A phenylalanine on one strand of the target, an Enterobacteriaceae protein of the "esterase-like activity of phytase" family, is the landmark of this site. The starting 83-residue minibinder pairs a strand with its backbone and gathers side chains around its ring.

Target: AVQSTLDIDAKSKKKALFTRLVSFDPASGKTAMYGYPIDSAAYSKNSDAKIGDIVALDNQHILLIEQGSDKNNRMRNLIYEVDLNKASDLSGFDKPGEYPEFDDEKTLSQRGITLAQKTQVVDLRSLGWQQEKAEGLALIDSKTLAVANDNDFGVKVAMQHPVEGKTFKDYRV

Starting binder: SSVRVAEVGGTTVMFPRLDDDDGDSDIIILSASYDPATDTLTVVVVNDDGNIVDLTIVFDPPDDDDSDGRRRIRSMTVTKRPQ

Co-folded model of the target and the binder:
Amino acid sequence: AVQSTLDIDAKSKKKALFTRLVSFDPASGKTAMYGYPIDSAAYSKNSDAKIGDIVALDNQHILLIEQGSDKNNRMRNLIYEVDLNKASDLSGFDKPGEYPEFDDEKTLSQRGITLAQKTQVVDLRSLGWQQEKAEGLALIDSKTLAVANDNDFGVKVAMQHPVEGKTFKDYRV
Amino acid sequence: SSVRVAEVGGTTVMFPRLDDDDGDSDIIILSASYDPATDTLTVVVVNDDGNIVDLTIVFDPPDDDDSDGRRRIRSMTVTKRPQ
């Protein structure tokens, strides 16, 4: 029997070890898709982990906020440097019922899927952030990041201006 | 939930933005393909309801000057597939 899309959603919520990222280089016209590995041990559910924002450093390196409520109901806001050089391109994994989001670590390895590597740059809790949700990231210069905690209802923390050239739009899907 | 489309310098990055942390929402970006004949990037997404949604991004044509590969987005459309 054909499974409904609702069954897929339930499985995805419980087990996904990564979130997909897409890069597009307008100069070359090339796209790539990568799996960003979630800090699964920190959360009660893997779906509690969210990407707050991303800044590209180059075609193979990004800065990323991993944000989410941890097992102790404390907000995690971690900035990671993510290295995409060894990560598998996931562009061919679009068949319903076979999404790698359903796989455990062993199955991912058996399928030859390598997720991106990451290194912690800073934990915003160490800078005094408590329950704020880090949702904006901008590179001001080669050594300086601006971080914003803003939602539709919240107070913005005063930040340096964004790095020139960064724009974004959120599209409800 | 949303997809954020962010441009920093000459690179466009797209990723899910979950706006509900009740713990049961998840979207998946399934594919992205660019057609240089129409300057169109098509991103296919499974949304929170399990429906397929197309995000269609049309860029201005490439500039011949020294714009450093930066391309302005002309339009962006979200289309829910029927069924």
């Amino acid at each position: 029997a054909v499974q409904s899309t609702l069954d897929i959603d339930a499985k995805s919520k419980k087990k996904a070890l990564f979130t997909r990222l897409v890069s597009f280089d307008p100069a070359s016209g090339k796209t790539a898709m990568y799996g960003y590995p979630i800090d699964s041990a920190a959360y009660s559910k893997n779906s509690d982990a969210k990407i707050g924002d991303i800044v590209a450093l180059d075609n193979q390196h990004i800065l990323l906020i991993e944000q989410g409520s941890d097992k102790n109901n404390r907000m995690r806001n971690l900035i990671y440097e993510v290295d995409l050089n060894k990560a598998s391109d996931l562009s061919g994994f679009d068949k319903p019922g076979e999404y790698p989001e359903f796989d455990d670590e062993k199955t991912l390895s058996q399928r030859g899927i390598t997720l991106a590597q990451k290194t912690q740059v800073v934990d915003l809790r160490s800078l005094g952030w408590q329950q704020e949700k880090a949702e904006g990231l901008a590179l001001i210069d080669s050594k300086t990041l601006a971080v914003a905690n803003d939602n539709d209802f919240g107070v913005k923390v005063a930040m340096q201006h964004p790095v020139e050239g960064k724009t974004f739009k959120d599209y409800r899907v | 939930s949303s997809v954020r489309v962010a441009e920093v310098g000459g690179t466009t990055v797209m990723f899910p933005r979950l706006d509900d942390d009740d713990g049961d929402s998840d979207i998946i970006i399934l594919s992205a393909s660019y057609d240089p004949a129409t300057d169109t990037l098509t991103v296919v997404v499974v949304n929170d309801d399990g429906n397929i949604v197309d995000l269609t991004i049309v860029f201005d044509p490439p500039d011949d000057d020294d714009s450093d590969g930066r391309r302005r987005i002309r339009s962006m459309t979200v289309t829910k597939r029927p069924q």

That residue is target Phe24. All structures here are computed rather than measured, as is every verdict on whether a replacement strengthens, weakens or maintains binding.

The first mutant combines V8F, T11N, I29P and N47D. Originally, binder Val8 touches target Val55 and Lys166, while binder Thr11, Ile29 and Asn47 meet target Ala56, Val22 and Val173, respectively. The predicted effect is positive, making this the current lead. The binder shifts, releasing target Val173. Its Phe8 lies on target Ala56 to Asp58, and its Asn11 and Pro29 backbone hydrogen-bond to target Asn59 and Arg20, respectively. No single replacement can be credited.

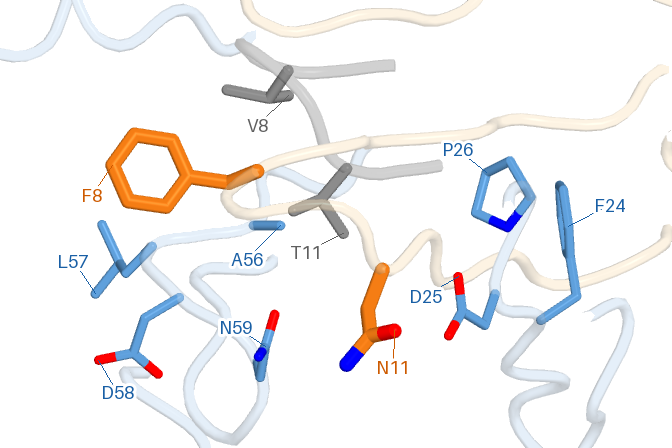
V8F and T11N near target Ala56 to Asn59, with old side chains gray, new ones orange and target residues blue. Here and below, any dashes link polar atoms that lie close in one sampled model; the discussion ignores those that don't recur across predictions.

Next come V5I, M14W, L30M and F59L. Binder Val5, Met14 and Phe59 touch target Phe24, the methionine also pairs with target Val22, and binder Leu30 meets target Asp94 and Tyr99. The set is predicted to be deleterious and is dropped. The new Met30 and Leu59 keep their partners, but Ile5 disengages and Trp14 loses the backbone pairing, a plausible cause.

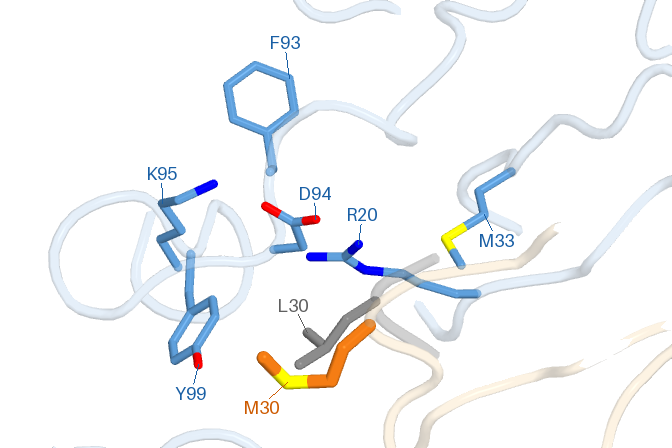
L30M beside target Asp94 and Tyr99.

R4M, R17K, L41I and V43A arrive together. Binder Arg4 hydrogen-bonds to the target's Glu135 backbone, Arg17 grazes target Lys50, Leu41 touches target Phe24, and Val43 has no stable partner. This mutant is inferior by the score. Although binder Lys17 reaches target Gly52 and Ile41 keeps its contact, Met4 cannot supply arginine's hydrogen bond, which may outweigh the gain.

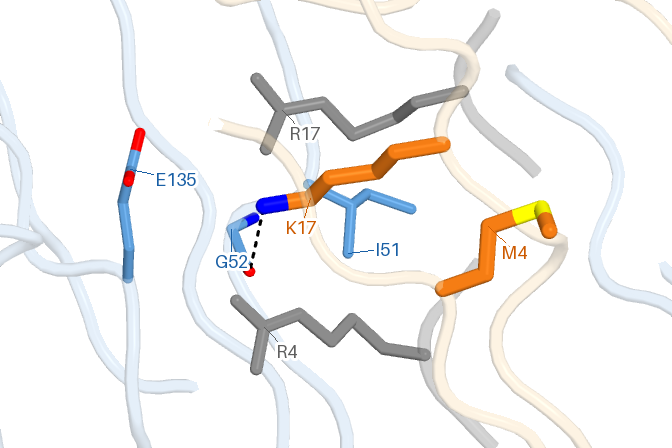
R4M and R17K with target Ile51, Gly52 and Glu135.

In F8I, P36N, L41W and F59G, the binder replaces its ring on target Ala56 to Asp58, its proline on target Pro26 and Gly29, and side chains against target Phe24. The result is far less likely to bind, by the model. No reliable bound arrangement emerges, so disrupted packing around target Phe24 is only a guess.

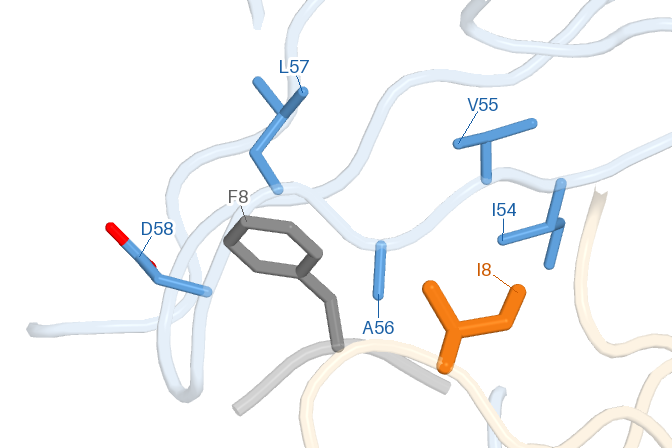
F8I and the target stretch from Ile54 to Asp58.

T12I alone changes a binder threonine that pairs with the backbone of target Phe24 and rests against that residue. It is predicted to be beneficial and joins the current lead. Binder Ile12 preserves the pairing and also reaches target Pro26. A larger, nonpolar side chain probably suits these rings, while its branched shape still favors a strand.

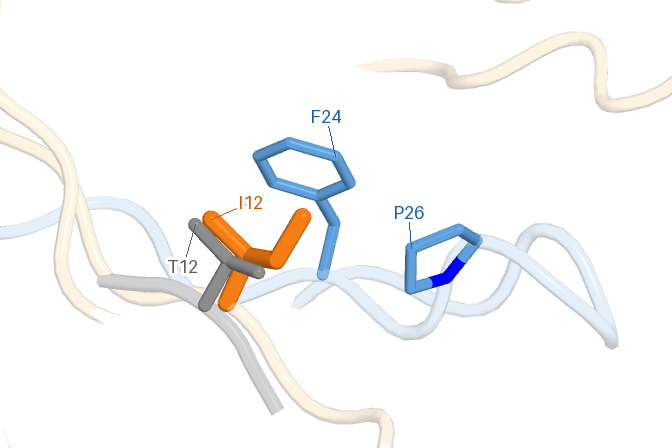
T12I beside target Phe24 and Pro26.

N11T and A32P alter binder Asn11, now just brushing target Phe24 and Asp25, and binder Ala32, whose backbone bonds to target Thr31. Their predicted effect is negative, so neither stays. Binder Pro32 keeps that bond and adds target Val22 and Met33, but the pose moves and binder Arg70 loses its bond to target Ile54. Local gains may be costing fit elsewhere.

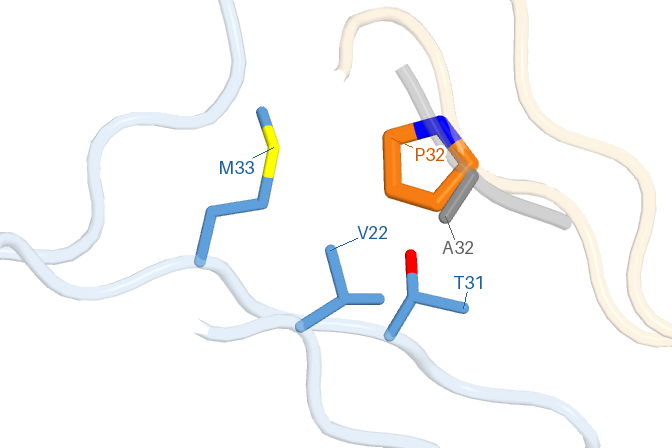
A32P among target Val22, Thr31 and Met33.

V46I enlarges a binder valine resting on target Tyr99. The replacement is predicted to be neutral, and valine stays. Isoleucine touches the same tyrosine, so its extra carbon apparently finds nothing useful to cover.

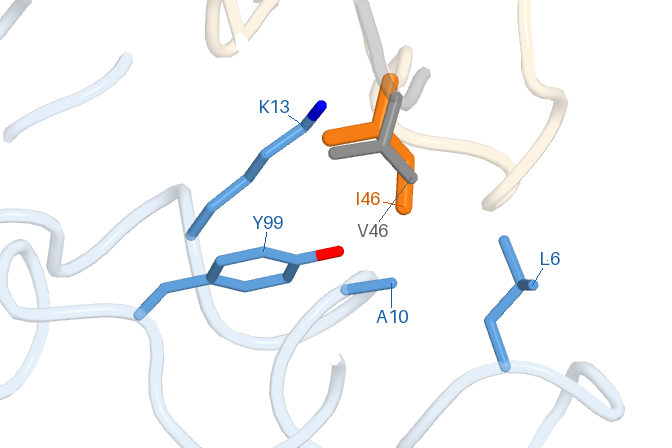
V46I near target Tyr99 and Lys13.

Consider R4H with P29I. Binder Arg4 forms a salt bridge with target Asp53 and bonds to target Glu135, while binder Pro29 contacts target Arg20 and Met33. The predicted effect is strongly negative. In a shifted pose, binder His4 manages a hydrogen bond to the aspartate but loses the glutamate, and Ile29 trades its predecessor's contacts for target Val22. Histidine's shorter reach and weaker charge could matter, as could the lost backbone bond to target Arg20.

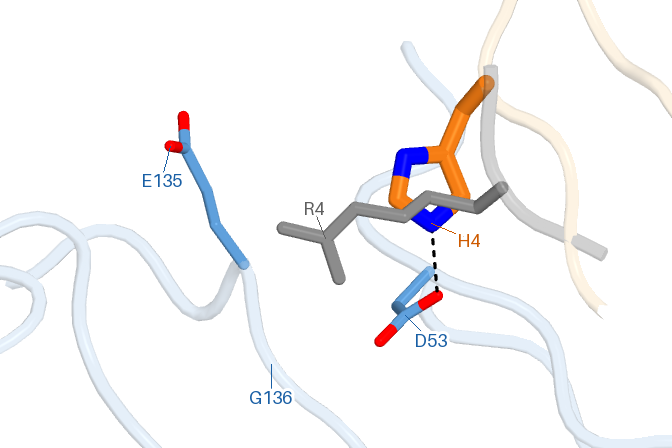
R4H with target Asp53 and Glu135.

N11I and F15Y replace the binder's loosely engaged Asn11 and its Phe15, which sits against target Thr19, Leu21 and Ile51. By the score, the pair is inferior. Binder Ile11 remains peripheral, and Tyr15 leaves that patch to skim target Arg20, perhaps because its hydroxyl fits poorly there.

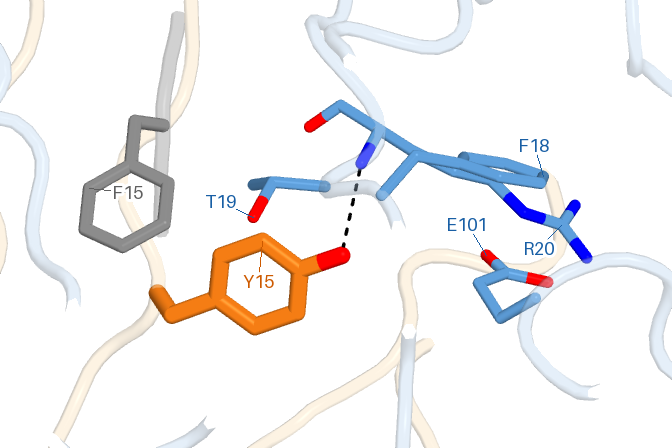
F15Y near target Thr19 and Arg20.

Another mutant carries A6G, D21L, F59Y and R70Y. Binder Ala6 covers target Ile54 to Ala56, Asp21 is unengaged, and Phe59 touches target Phe24. Binder Arg70 bridges to target Asp53 and bonds to the target's Ile54 and Leu137 backbones. The combination is predicted to be deleterious. Binder Tyr59 holds its contact, but Gly6 hardly touches and Tyr70 disengages, losses that likely outweigh a new salt bridge from binder Arg17 to target Glu135.

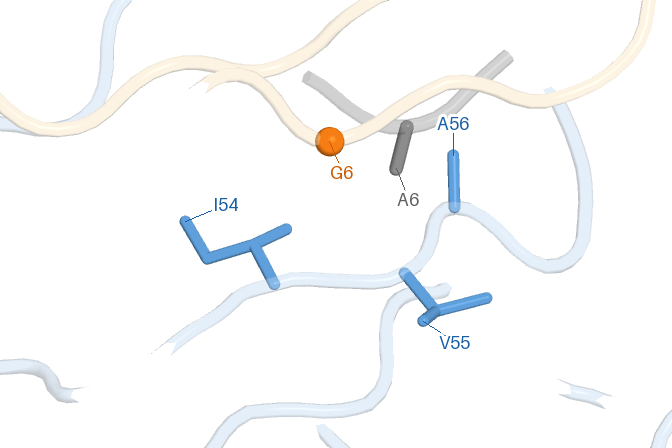
A6G opposite target Ile54, Val55 and Ala56.

D47S changes a binder aspartate that only grazes target Leu6 and Ile8. By the model, this mutant is less likely to bind, so aspartate remains. Serine makes no lasting contact, and the contacts do not explain the decline.

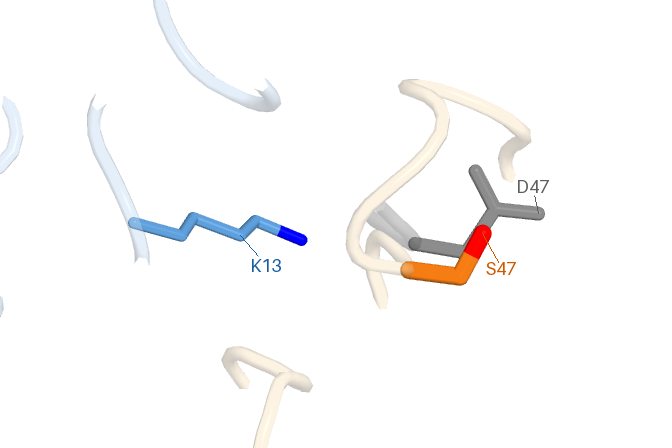
D47S with target Lys13.

I12Y and D47I replace that same aspartate and the binder isoleucine on target Phe24 and Pro26. Together they are predicted to be neutral, leaving the current lead unchanged. The binder repositions: its Tyr12 lies among target Leu21, Ile62, Leu84 and their neighbors, while its Asn11 takes over the pairing with target Phe24. The new packing may just offset what binder Ala6 loses.

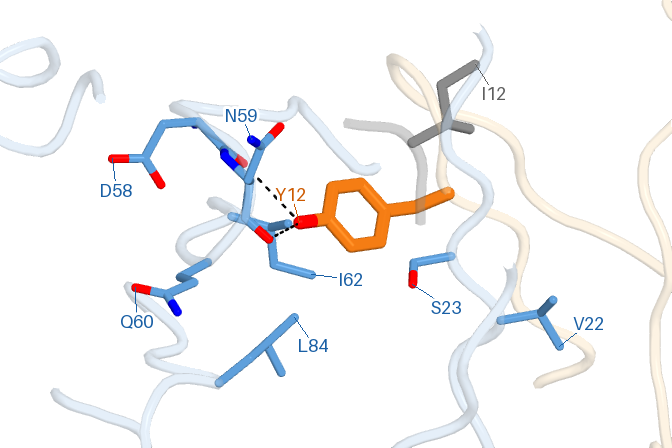
I12Y among target Ser23, Asp58, Asn59, Ile62 and Leu84.

Now take V13A, A32R, Y34A and G50A. Binder Val13 touches target Leu21, Ala32 meets target Thr31, Tyr34 covers target Phe24, Pro26 and Gly29, and Gly50 has no regular partner. This mutant is far inferior by the score, and the model cannot place it with confidence. Trimming the valine and tyrosine might remove important packing, or arginine might crowd the interface.

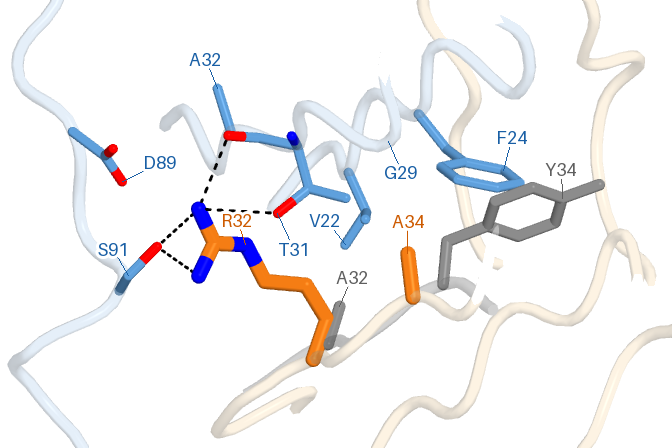
A32R and Y34A near target Phe24, Gly29 and Thr31.

G10T adds a side chain to a binder loop glycine that skirts target Phe24 to Pro26. The predicted effect is negative. Binder Thr10 gains a hydrogen bond to target Asp25, yet other contacts disappear, including binder Arg70's salt bridge. The loop may need backbone angles that glycine adopts more easily.

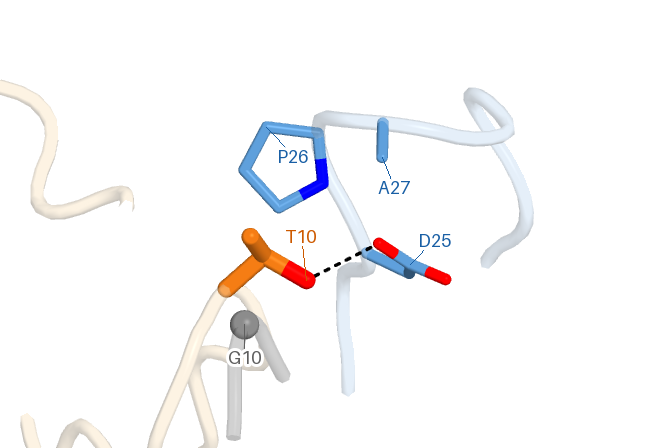
G10T beside target Asp25, Pro26 and Ala27.

F15E and S25I change the binder ring on target Thr19, Leu21 and Ile51, plus a loop serine without stable contacts. The mutant is superior by the score and becomes the current lead. Binder Glu15 still touches target Leu21 and Ile51 and hydrogen-bonds to the latter's backbone, while binder Ile25 stays unengaged. A shift also brings binder Phe8 onto target Gln60, His61 and Ile62. Both the bond and the repacking may help, though neither replacement is tested alone.

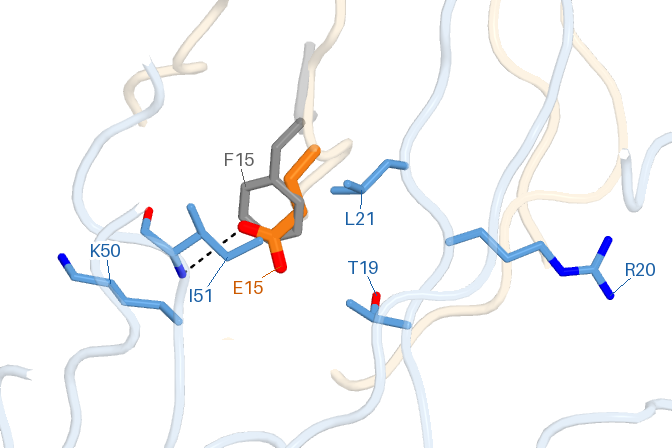
F15E with target Leu21, Lys50 and Ile51.

R4N, G10L, I28L and S31N follow. Binder Arg4 bonds to the target's Gly52 and Glu135 backbones, binder Ile28 contacts target Tyr99, Glu101 and Phe102, and binder Gly10 and Ser31 touch only lightly. The set is predicted to be strongly deleterious. As the pose moves, binder Asn4 and Leu10 lack partners and Leu28 exchanges target Phe102 for Arg20, although binder Asn31 bonds to target Asp94. Losing the arginine and glycine is a likely cost, given earlier mutants.

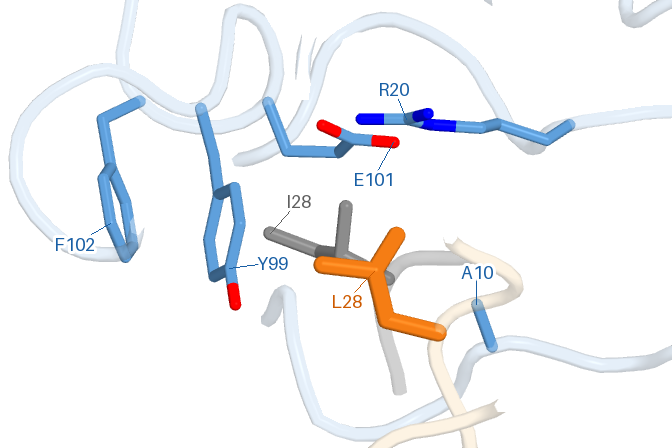
I28L among target Arg20, Tyr99, Glu101 and Phe102.

P16F and P36K replace binder loop prolines, the former on target Val22 and the latter on target Ala27 and Gly29. Binding becomes less likely, by the model. Binder Phe16 keeps its partner and Lys36 bonds to the target's Ala27 backbone, but binder Glu15 loses its hydrogen bond. Proline's rigidity may help position the adjoining strands.

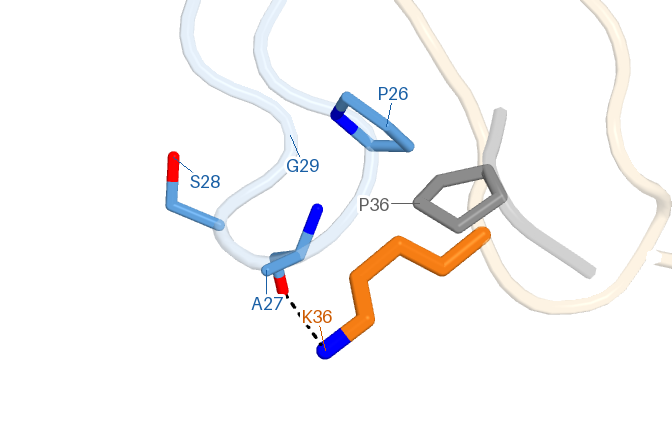
P36K by the target loop from Pro26 to Gly29.

With V5M, E7F, R17D and S31Y, the main contact involved is binder Arg17 on target Lys50; the other residues merely brush target Ile54, Ala56 and Met33. The predicted effect is sharply negative. Binder Met5, Phe7 and Asp17 find no stable partners, and a shift pulls binder Phe8 off target Gln60 to Ile62, which may explain the drop. An acid placed near a lysine does not guarantee a salt bridge.

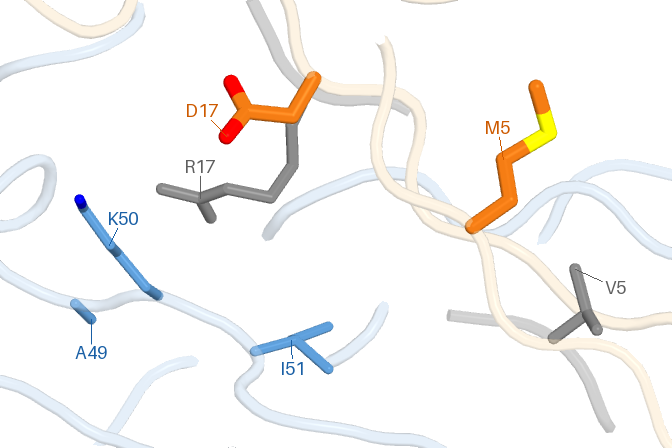
R17D and V5M with target Ala49, Lys50 and Ile51.

The best design overall therefore carries V8F, T11N, T12I, F15E, S25I, I29P and N47D. It is far superior to the start by the score, and its interface is predicted with confidence.

Final binder: SSVRVAEFGGNIVMEPRLDDDDGDIDIIPLSASYDPATDTLTVVVVDDDGNIVDLTIVFDPPDDDDSDGRRRIRSMTVTKRPQ

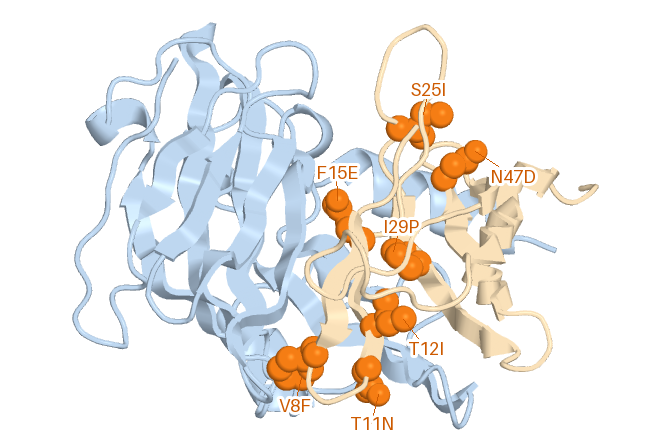
The final complex, with the target pale blue, the binder pale orange and side chains that differ from the start as orange spheres.

The predictions favor a binder that pairs the backbones of its positions 12 and 14 with target Phe24 and Val22, then surrounds the phenylalanine with nonpolar and aromatic side chains: binder Ile12, Tyr34, Leu41 and Phe59. Of the retained replacements, only T12I shows a predicted benefit in isolation.

Around that core, mostly on the evidence of combined replacements, they favor an aromatic ring at binder position 8, alanine at 6, glutamate at 15 facing the target's Ile51 backbone, proline at 29 beside target Arg20, and aliphatic residues at 28 and 30 on target Tyr99. Arginines at binder positions 4 and 70 suit target Asp53 and nearby backbone groups. The predictions argue against removing those arginines, stripping the packing around target Phe24, putting tryptophan at binder position 14, or replacing the binder's loop Gly10 or its Pro16 and Pro36 together, even when a new hydrogen bond results.